Mutational analysis of a nanobody designed against ClpS

Target, the bacterial ATP-dependent Clp protease adapter protein ClpS: MAHETPKTGGEVLEKPKPKSKRPEMFKVVLLNDDYTTMEFVVHVLQAVFNKPAPDAYRIMMQIHVKGRGICGVYTYEIAETKVSAVHAMAQDEGFPLRATIEEA

Starting nanobody, numbered sequentially along the chain: EVQLVESGGGLVQPGGSLTLSCAASGFTFFFSRMAWYRQAPGKKRELVAGINIVGVAEYDDSVKGRFTISRDNAKNSVYLQMNSLRAEDTAVYYCARFLFRMGGRVDPVWGQGTLVTVSS

Co-folded model of the target and the binder:
């Protein structure tokens, strides 16, 4: 095992503590706002997150009712790409729609 | 820019038929609920027919069985087939798009209208 956090040198070699598990996977979450259209949110869920129409409508309604909705679980790099795509699409349409990343 | 452009209006005799068209641009048409409204002189604008994104139609009782709303997502268009026309169908017909906001507000967007006159 590599000691990812090497101890300072000394006469006592401490047993390495277990490291906190870092998440390998991240949730992408859409946040509600008052101005983005429901139709646009459904479109984003289908185009960016590949949701079939019934799932896209269900998630859109969760965002509307609960203030947020989980769109999918991805590696960090893919999650970042998805968030960037959402923001670019929203900016193109003039909507304030926001996406965030959370540990899975 | 969002645009809704109606066409197909004109003069037609009672019992005749007419097809109205609405060409949409400046938005993602597939994801919009669309409708036709009409306004006769001195009257309020009233719903004639609506169609949702999956093609399910609704109609005002006065036009059921005579009018058919349809949509063509490839052409960004919505249509109103009007059959068995009556004098009381005379009105300016408006295409409408409804914006359902994530905050719950519903905002209509209107076209400029096309005149239908049913007269002998």
């Amino acid at each position: 095992m590599a000691h990812e956090t090497p101890k300072t040198g000394g006469e006592v070699l401490e047993k390495p503590k277990p490291k906190s598990k870092r998440p390998e996977m991240f949730k992408v979450v859409l946040l509600n706002d008052d101005y983005t259209t429901m139709e646009f949110v459904v479109h984003v869920l289908q185009a960016v997150f590949n949701k079939p129409a019934p799932d896209a409508y269900r998630i859109m309604m969760q965002i509307h009712v609960k203030g947020r909705g989980i769109c999918g679980v991805y590696t960090y790099e893919i999650a970042e790409t998805k968030v960037s795509a959402v923001h670019a699409m929203a900016q193109d349409e003039g909507f304030p729609l926001r996406a965030t990343i959370e540990e899975a | 820019e969002v645009q809704l452009v109606e066409s197909g209006g004109g003069l037609v005799q009672p019992g005749g038929s007419l097809t109205l068209s609405c060409a949409a641009s400046g938005f993602t048409f597939f994801f919009s609920r669309m409708a036709w409204y009409r306004q006769a002189p001195g009257k309020k604008r009233e719903l004639v027919a609506g169609i949702n994104i999956v093609g399910v139609a609704e109609y005002d009782d006065s036009v059921k069985g005579r009018f058919t709303i349809s949509r063509d997502n490839a052409k960004n268009s919505v249509y109103l087939q009007m059959n068995s026309l009556r004098a009381e169908d005379t009105a300016v017909y408006y295409c409408a798009r409804f914006l359902f906001r994530m905050g719950g507000r519903v905002d209509p967007v209107w076209g400029q209208g096309t005149l239908v006159t049913v007269s002998s």

All structures and outcomes reported here are computational predictions, and none has been tested in the laboratory.

Binding of the nanobody to ClpS, given F30->N in CDR1, was predicted to stay level. Neither phenylalanine nor asparagine held a lasting contact with the target. Nearby, binder T28 gained a hydrogen bond to target E93, binder F31 shifted from target E39 to F40 and E93, and binder R33 lost its backbone hydrogen bond to target E39. These rearrangements brought no net benefit, and F30 was retained.

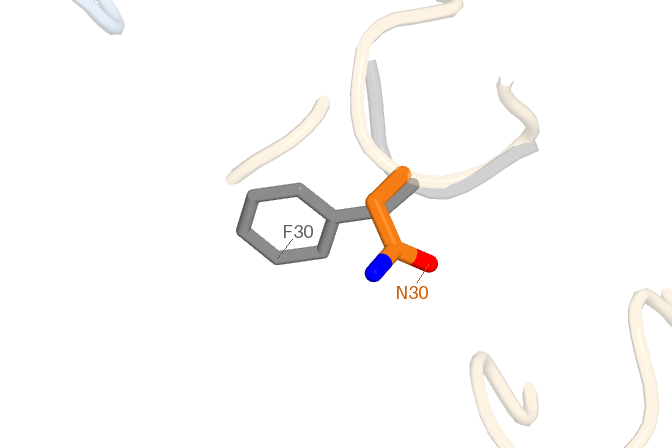
F30->N, with the old binder laid onto the new pose, the old side chain gray and the new one orange; target residues, blue in other close-ups, are too distant to be drawn. Dashes in these pictures mark polar contacts in a single prediction; a bond that most other predictions lack is treated as absent in the text.

When G104->S was introduced into CDR3, the predicted complex was weaker. Binder G104 had only grazed target H64, and the serine variant could not be placed reliably on ClpS. The loop may need glycine's small size or backbone flexibility at this point, although no new contacts were available to confirm this. Glycine was kept.

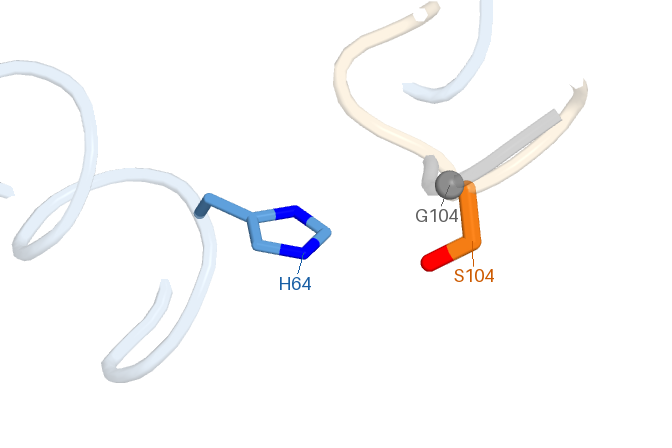
G104->S in the binder, shown with target H64.

With M102->H in place, the binder was predicted to fall far short of the starting design. This CDR3 methionine had nestled among target T36, M38, V41, M60, I63 and H64, while its backbone formed hydrogen bonds with target N32, H64 and the backbone of T36. The histidine variant had no dependable binding mode. A rigid, polar ring probably fitted poorly in a largely hydrophobic pocket that flexible methionine could fill, and the mutation was discarded.

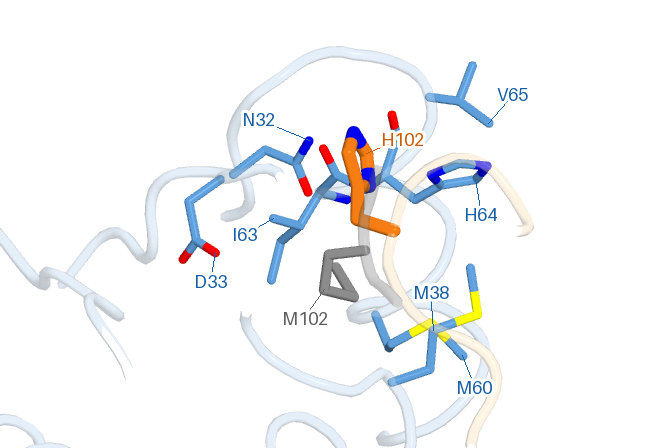
M102->H, laid onto the earlier design's pose, with target N32, D33, M38, M60, I63, H64 and V65.

With F98->V in CDR3, the binder was predicted to hold the target more tightly. Neither residue made steady contact with ClpS, so the effect was presumably indirect, perhaps through the way the loops sat against each other. Binder T28 gained a hydrogen bond to target E93, binder F30 settled against target H43, and binder F31 exchanged target E39 for F40. Binder R33 lost its backbone hydrogen bond to target E39. Similar shifts had accompanied the neutral F30->N, so they did not fully explain the gain. This variant became the best design so far.

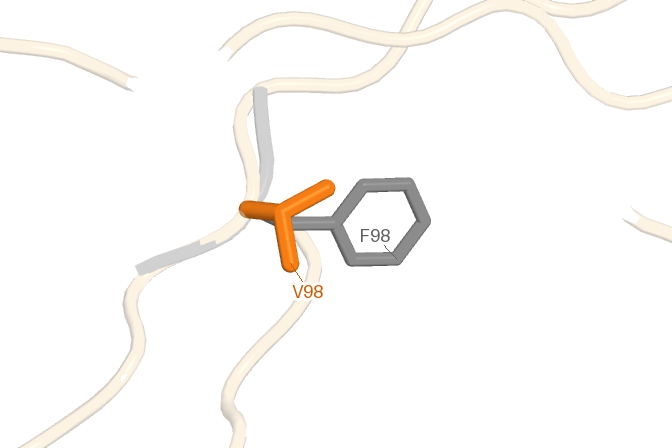
F98->V in the binder, with no target residue close enough to be drawn.

In terms of predicted binding, the R33->S variant was impaired. The CDR1 arginine had rested against target E39; serine kept that contact and added a hydrogen bond. Binder F100 also gained packing and a backbone hydrogen bond with target E39, and binder V54 reached target Y57. The added contacts did not account for the decline, which may have reflected the loss of a large side chain. Serine was not adopted.

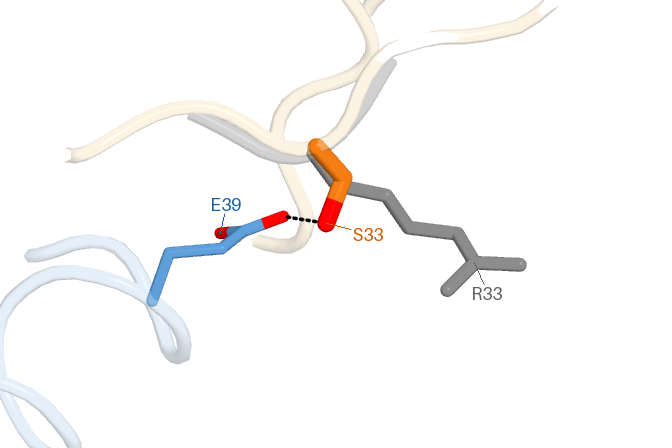
R33->S in the binder, shown with target E39.

Given F31->K in CDR1, computed binding dropped. Phenylalanine had lain against F40, H43 and E93 on the target's helices, whereas lysine only brushed target E39 and H43. The hydrogen bonds from binder T28 to target E93 and from binder N52 to target Y57 disappeared, as did the contact of binder F30 with target H43. Despite its acidic neighbors, the site seemed to prefer nonpolar packing to a positive charge, and the mutation was set aside.

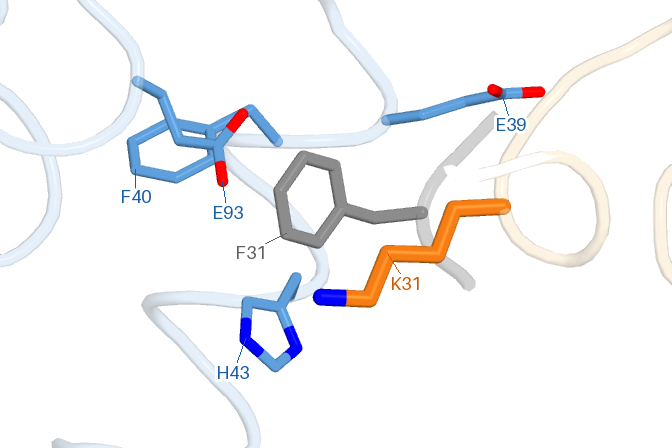
F31->K in the binder, shown with target E39, F40, H43 and E93.

When R33->Y was introduced, the modelled complex was much tighter. Tyrosine leaned on target E39 as arginine had, so a change of partners could not explain the large gain. One possibility was that a broad, rigid ring covered the glutamate side chain better than flexible arginine or small serine, with no need for an opposing charge. Y33 joined V98 in the best design so far.

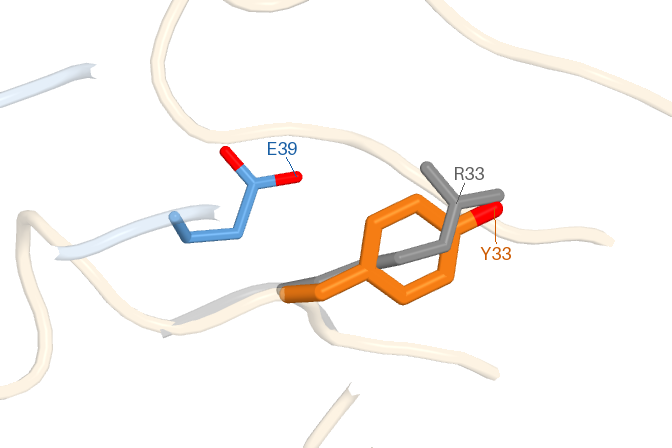
R33->Y in the binder, shown with target E39.

With G104->L in place, the binder was predicted to underperform the best design so far by a wide margin. Glycine had made only glancing contact with target H64, and leucine, like serine, left the complex without a reliable arrangement. Both results suggested that this part of CDR3 had little room for a side chain, particularly a bulky one. G104 was again retained.

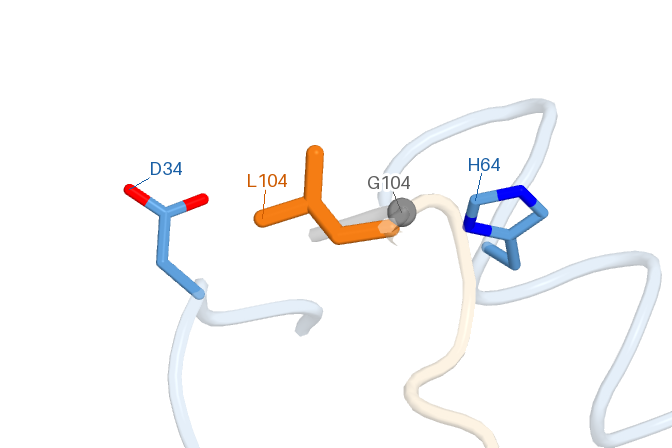
G104->L, laid onto the earlier design's pose, with target D34 and H64.

With M102->N, the binder was expected to bind far less tightly. Methionine had occupied the pocket lined by target M38, V41, M60 and I63, and no trustworthy pose emerged for its replacement. Asparagine is shorter and carries an amide that is costly to bury without hydrogen-bond partners. Together with the histidine result, this pointed to a need for a long, nonpolar side chain, and M102 stayed.

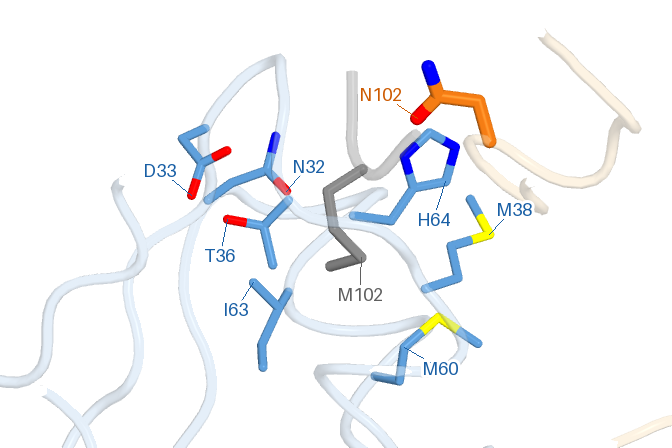
M102->N, laid onto the earlier design's pose, with target N32, D33, T36, M38, M60, I63 and H64.

For the F31->I variant, predicted binding was improved. Isoleucine touched the same target residues as phenylalanine, namely F40, H43 and E93, so the contacts alone did not distinguish them. A more compact side chain that remained hydrophobic may have fitted this helical surface more comfortably. I31 was carried forward with Y33 and V98.

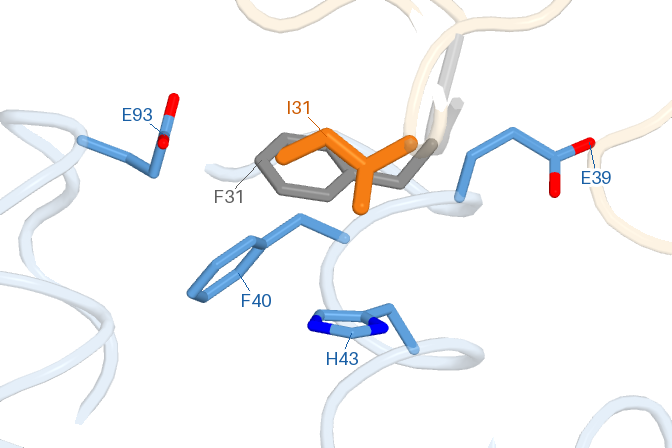
F31->I in the binder, shown with target E39, F40, H43 and E93.

Binding to ClpS, given I31->H, was predicted to drop. Histidine still reached target F40, H43 and E93, leaving no missing contact to explain the result. Its polar ring was plausibly a poorer partner for target F40 than the hydrocarbon side chain of isoleucine, in keeping with the lysine result. Isoleucine was retained.

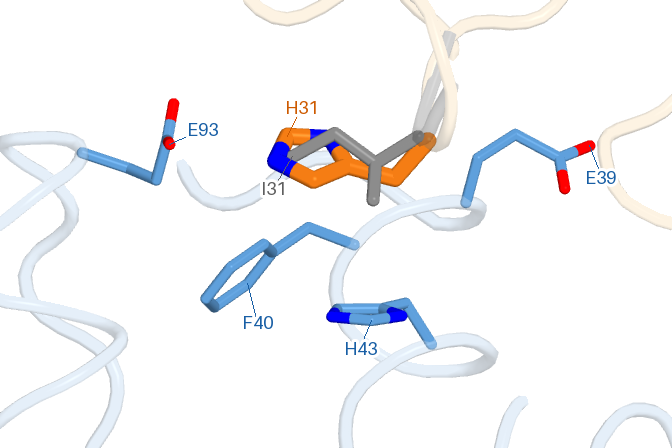
I31->H in the binder, shown with target E39, F40, H43 and E93.

When R101->F was introduced into CDR3, the predicted strength of the complex was essentially no different. Arginine had lain against target Y35 and formed a hydrogen bond with its backbone; phenylalanine gave up that bond but touched both Y35 and T37 of the target. Binder V54 and M102 gained packing with target Y57 and N32, respectively, while binder G103 lost its backbone hydrogen bond with target D33. Extra packing may have offset the lost bonds. R101 was kept.

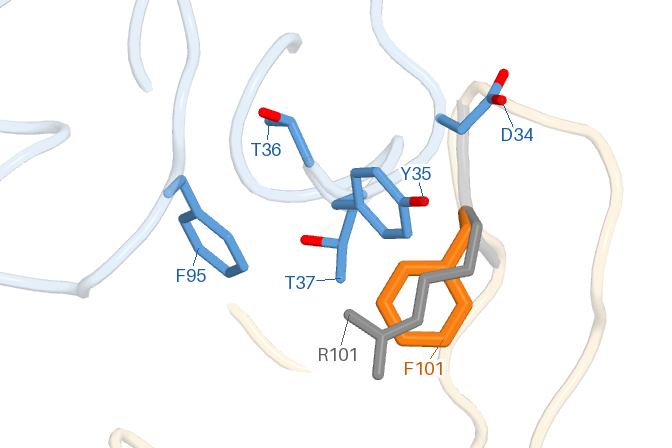
R101->F in the binder, shown with target D34, Y35, T36, T37 and F95.

With G103->S in place, the binder was predicted to match the best design so far. The backbone hydrogen bond between this CDR3 glycine and target D33 gave way to a serine contact with target D34, and binder M102 lost its backbone hydrogen bond to target N32. The loop seemed able to absorb a small side chain here, but without an advantage the mutation was not carried forward.

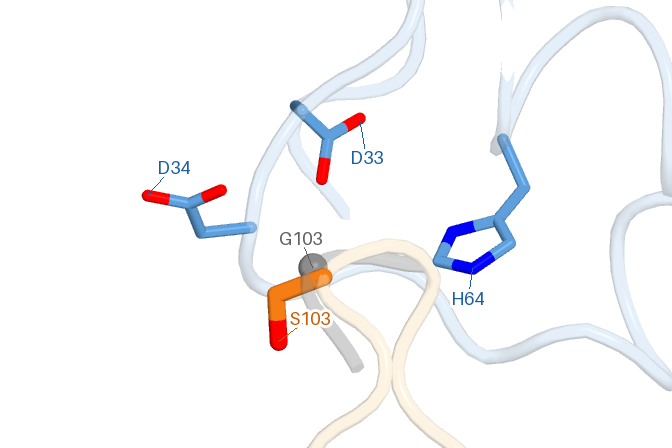
G103->S in the binder, shown with target D33, D34 and H64.

With F30->S, the binder was modelled to bind about as tightly as before. Phenylalanine had by now been resting on target H43, whereas serine made no persistent contact with ClpS. As with asparagine earlier, removing the ring had little effect, suggesting that it contributed little even when it reached the target. F30 remained in the design.

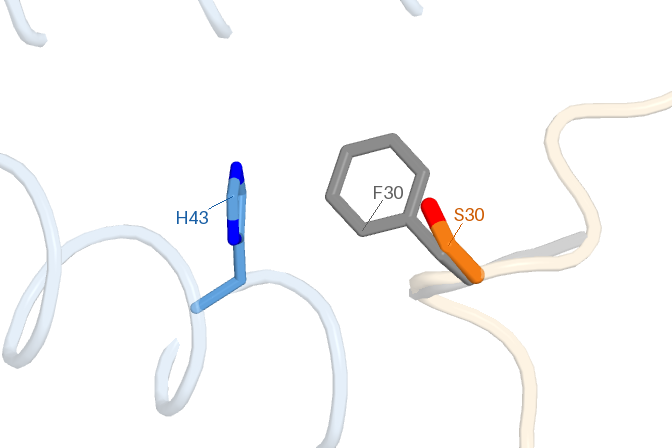
F30->S in the binder, shown with target H43.

In computed binding, the G103->H variant was impaired. Histidine lay against target D34 and formed a hydrogen bond with its backbone, replacing glycine's backbone bond with target D33. Because serine had lost the same bond without penalty, the bulk of the ring was the likelier cause. The mutation was dropped.

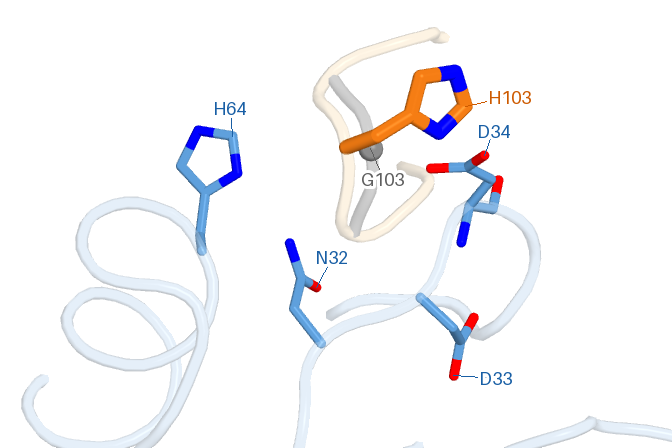
G103->H in the binder, shown with target N32, D33, D34 and H64.

Given F100->I in CDR3, predicted binding stayed level. Isoleucine preserved both the packing against target M38 and the hydrogen bond between their backbones. Elsewhere, binder I53 gained a backbone hydrogen bond to target E39 and binder V54 met target Y57, while binder M102 lost its backbone bond to target N32. An aromatic ring thus seemed dispensable when another hydrophobic side chain took its place, but F100 was kept.

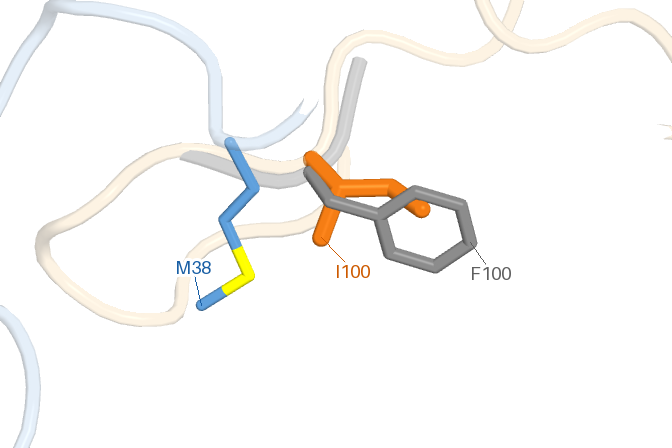
F100->I in the binder, shown with target M38.

When G103->Y was introduced, the modelled complex was weaker. Tyrosine spread across target N32, D33 and D34 but lacked glycine's backbone hydrogen bond with D33. Binder M102 also traded its backbone bond to target N32 for simple packing. As with histidine, a large ring probably disturbed the close fit between CDR3 and this target loop, and glycine was retained.

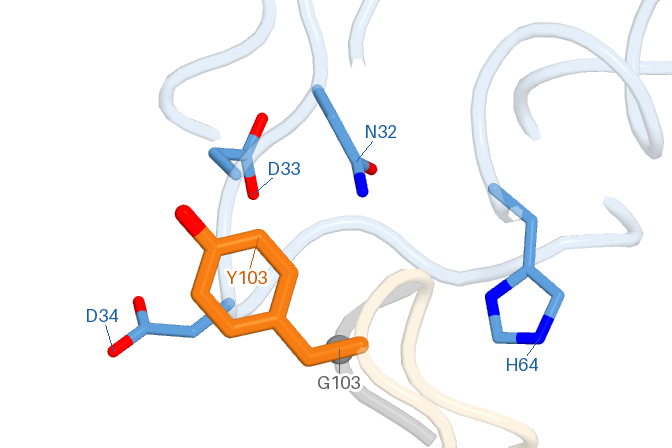
G103->Y in the binder, shown with target N32, D33, D34 and H64.

With I31->Y in place, the binder was predicted to underperform the best design so far. Tyrosine kept isoleucine's contacts with target F40, H43 and E93, so the difference presumably lay in shape or polarity. Phenylalanine, histidine and tyrosine had all reached this patch and all ranked below isoleucine, implying a preference for a compact aliphatic side chain. I31 stayed.

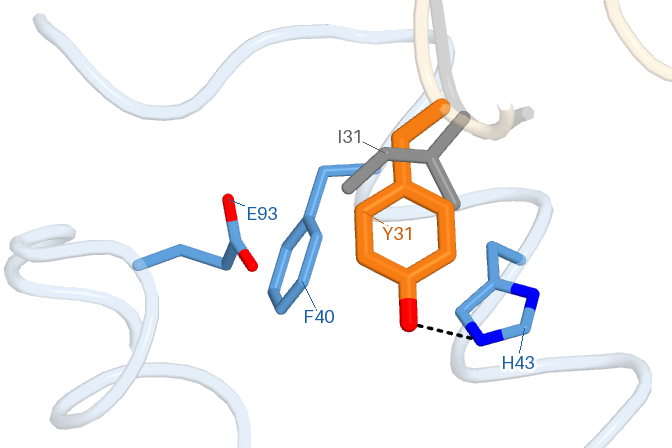
I31->Y in the binder, shown with target F40, H43 and E93.

With V54->F in CDR2, the binder was expected to hold the target less tightly. Valine had touched only target A53, whereas phenylalanine also reached target V42, Q46 and Y57. However, neighboring binder I53 lost its contact with target V42. The larger ring may have widened its own footprint at the expense of the fit of the loop, and the mutation was not adopted.

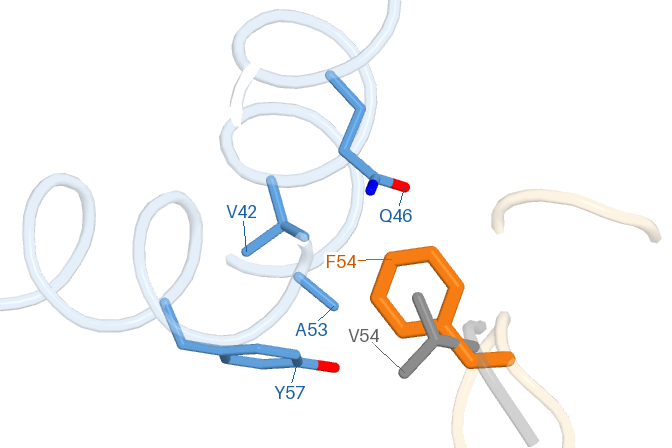
V54->F in the binder, shown with target V42, Q46, A53 and Y57.

The best design overall carried F31->I/R33->Y/F98->V. It was predicted to bind far better than the starting nanobody, and its interface was modelled with confidence.

Final sequence: EVQLVESGGGLVQPGGSLTLSCAASGFTFFISYMAWYRQAPGKKRELVAGINIVGVAEYDDSVKGRFTISRDNAKNSVYLQMNSLRAEDTAVYYCARVLFRMGGRVDPVWGQGTLVTVSS

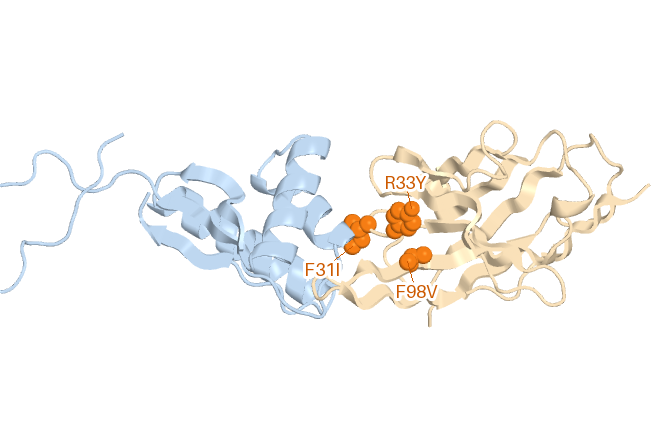
The whole final complex, with ClpS pale blue, the binder pale orange and the side chains that differ from the start as orange spheres.

Taken together, the predictions favored a binder anchored by CDR3, with M102 filling the hydrophobic pocket formed by target M38, V41, M60 and I63. Around it, the backbone of binder F100, M102 and G103 formed hydrogen bonds with target N32, D33, T36, M38 and H64, while binder L99 and R101 rested on target T37 and Y35, respectively. The binder did best with glycine at position 104 and glycine or serine at 103, and valine was preferred to phenylalanine at 98 despite making no steady target contact. Position 100 accepted phenylalanine or isoleucine, and position 101 arginine or phenylalanine.

On the target's helices, the predictions favored a compact hydrophobic isoleucine at binder position 31, facing target F40, H43 and E93, and tyrosine at binder position 33, against target E39. Binder position 30 tolerated small polar replacements. In CDR2, binder N52 formed a hydrogen bond with target Y57, with binder I53 against target V42 and a modestly sized binder V54 against target A53. The changes to avoid in the binder were polar residues at 102, side chains at 104, bulky rings at 103 or 54, charged or aromatic residues at 31, and shortening to serine at 33. Additional contacts did not in themselves improve predicted binding, which seemed to depend more on matching side-chain size and polarity to each site.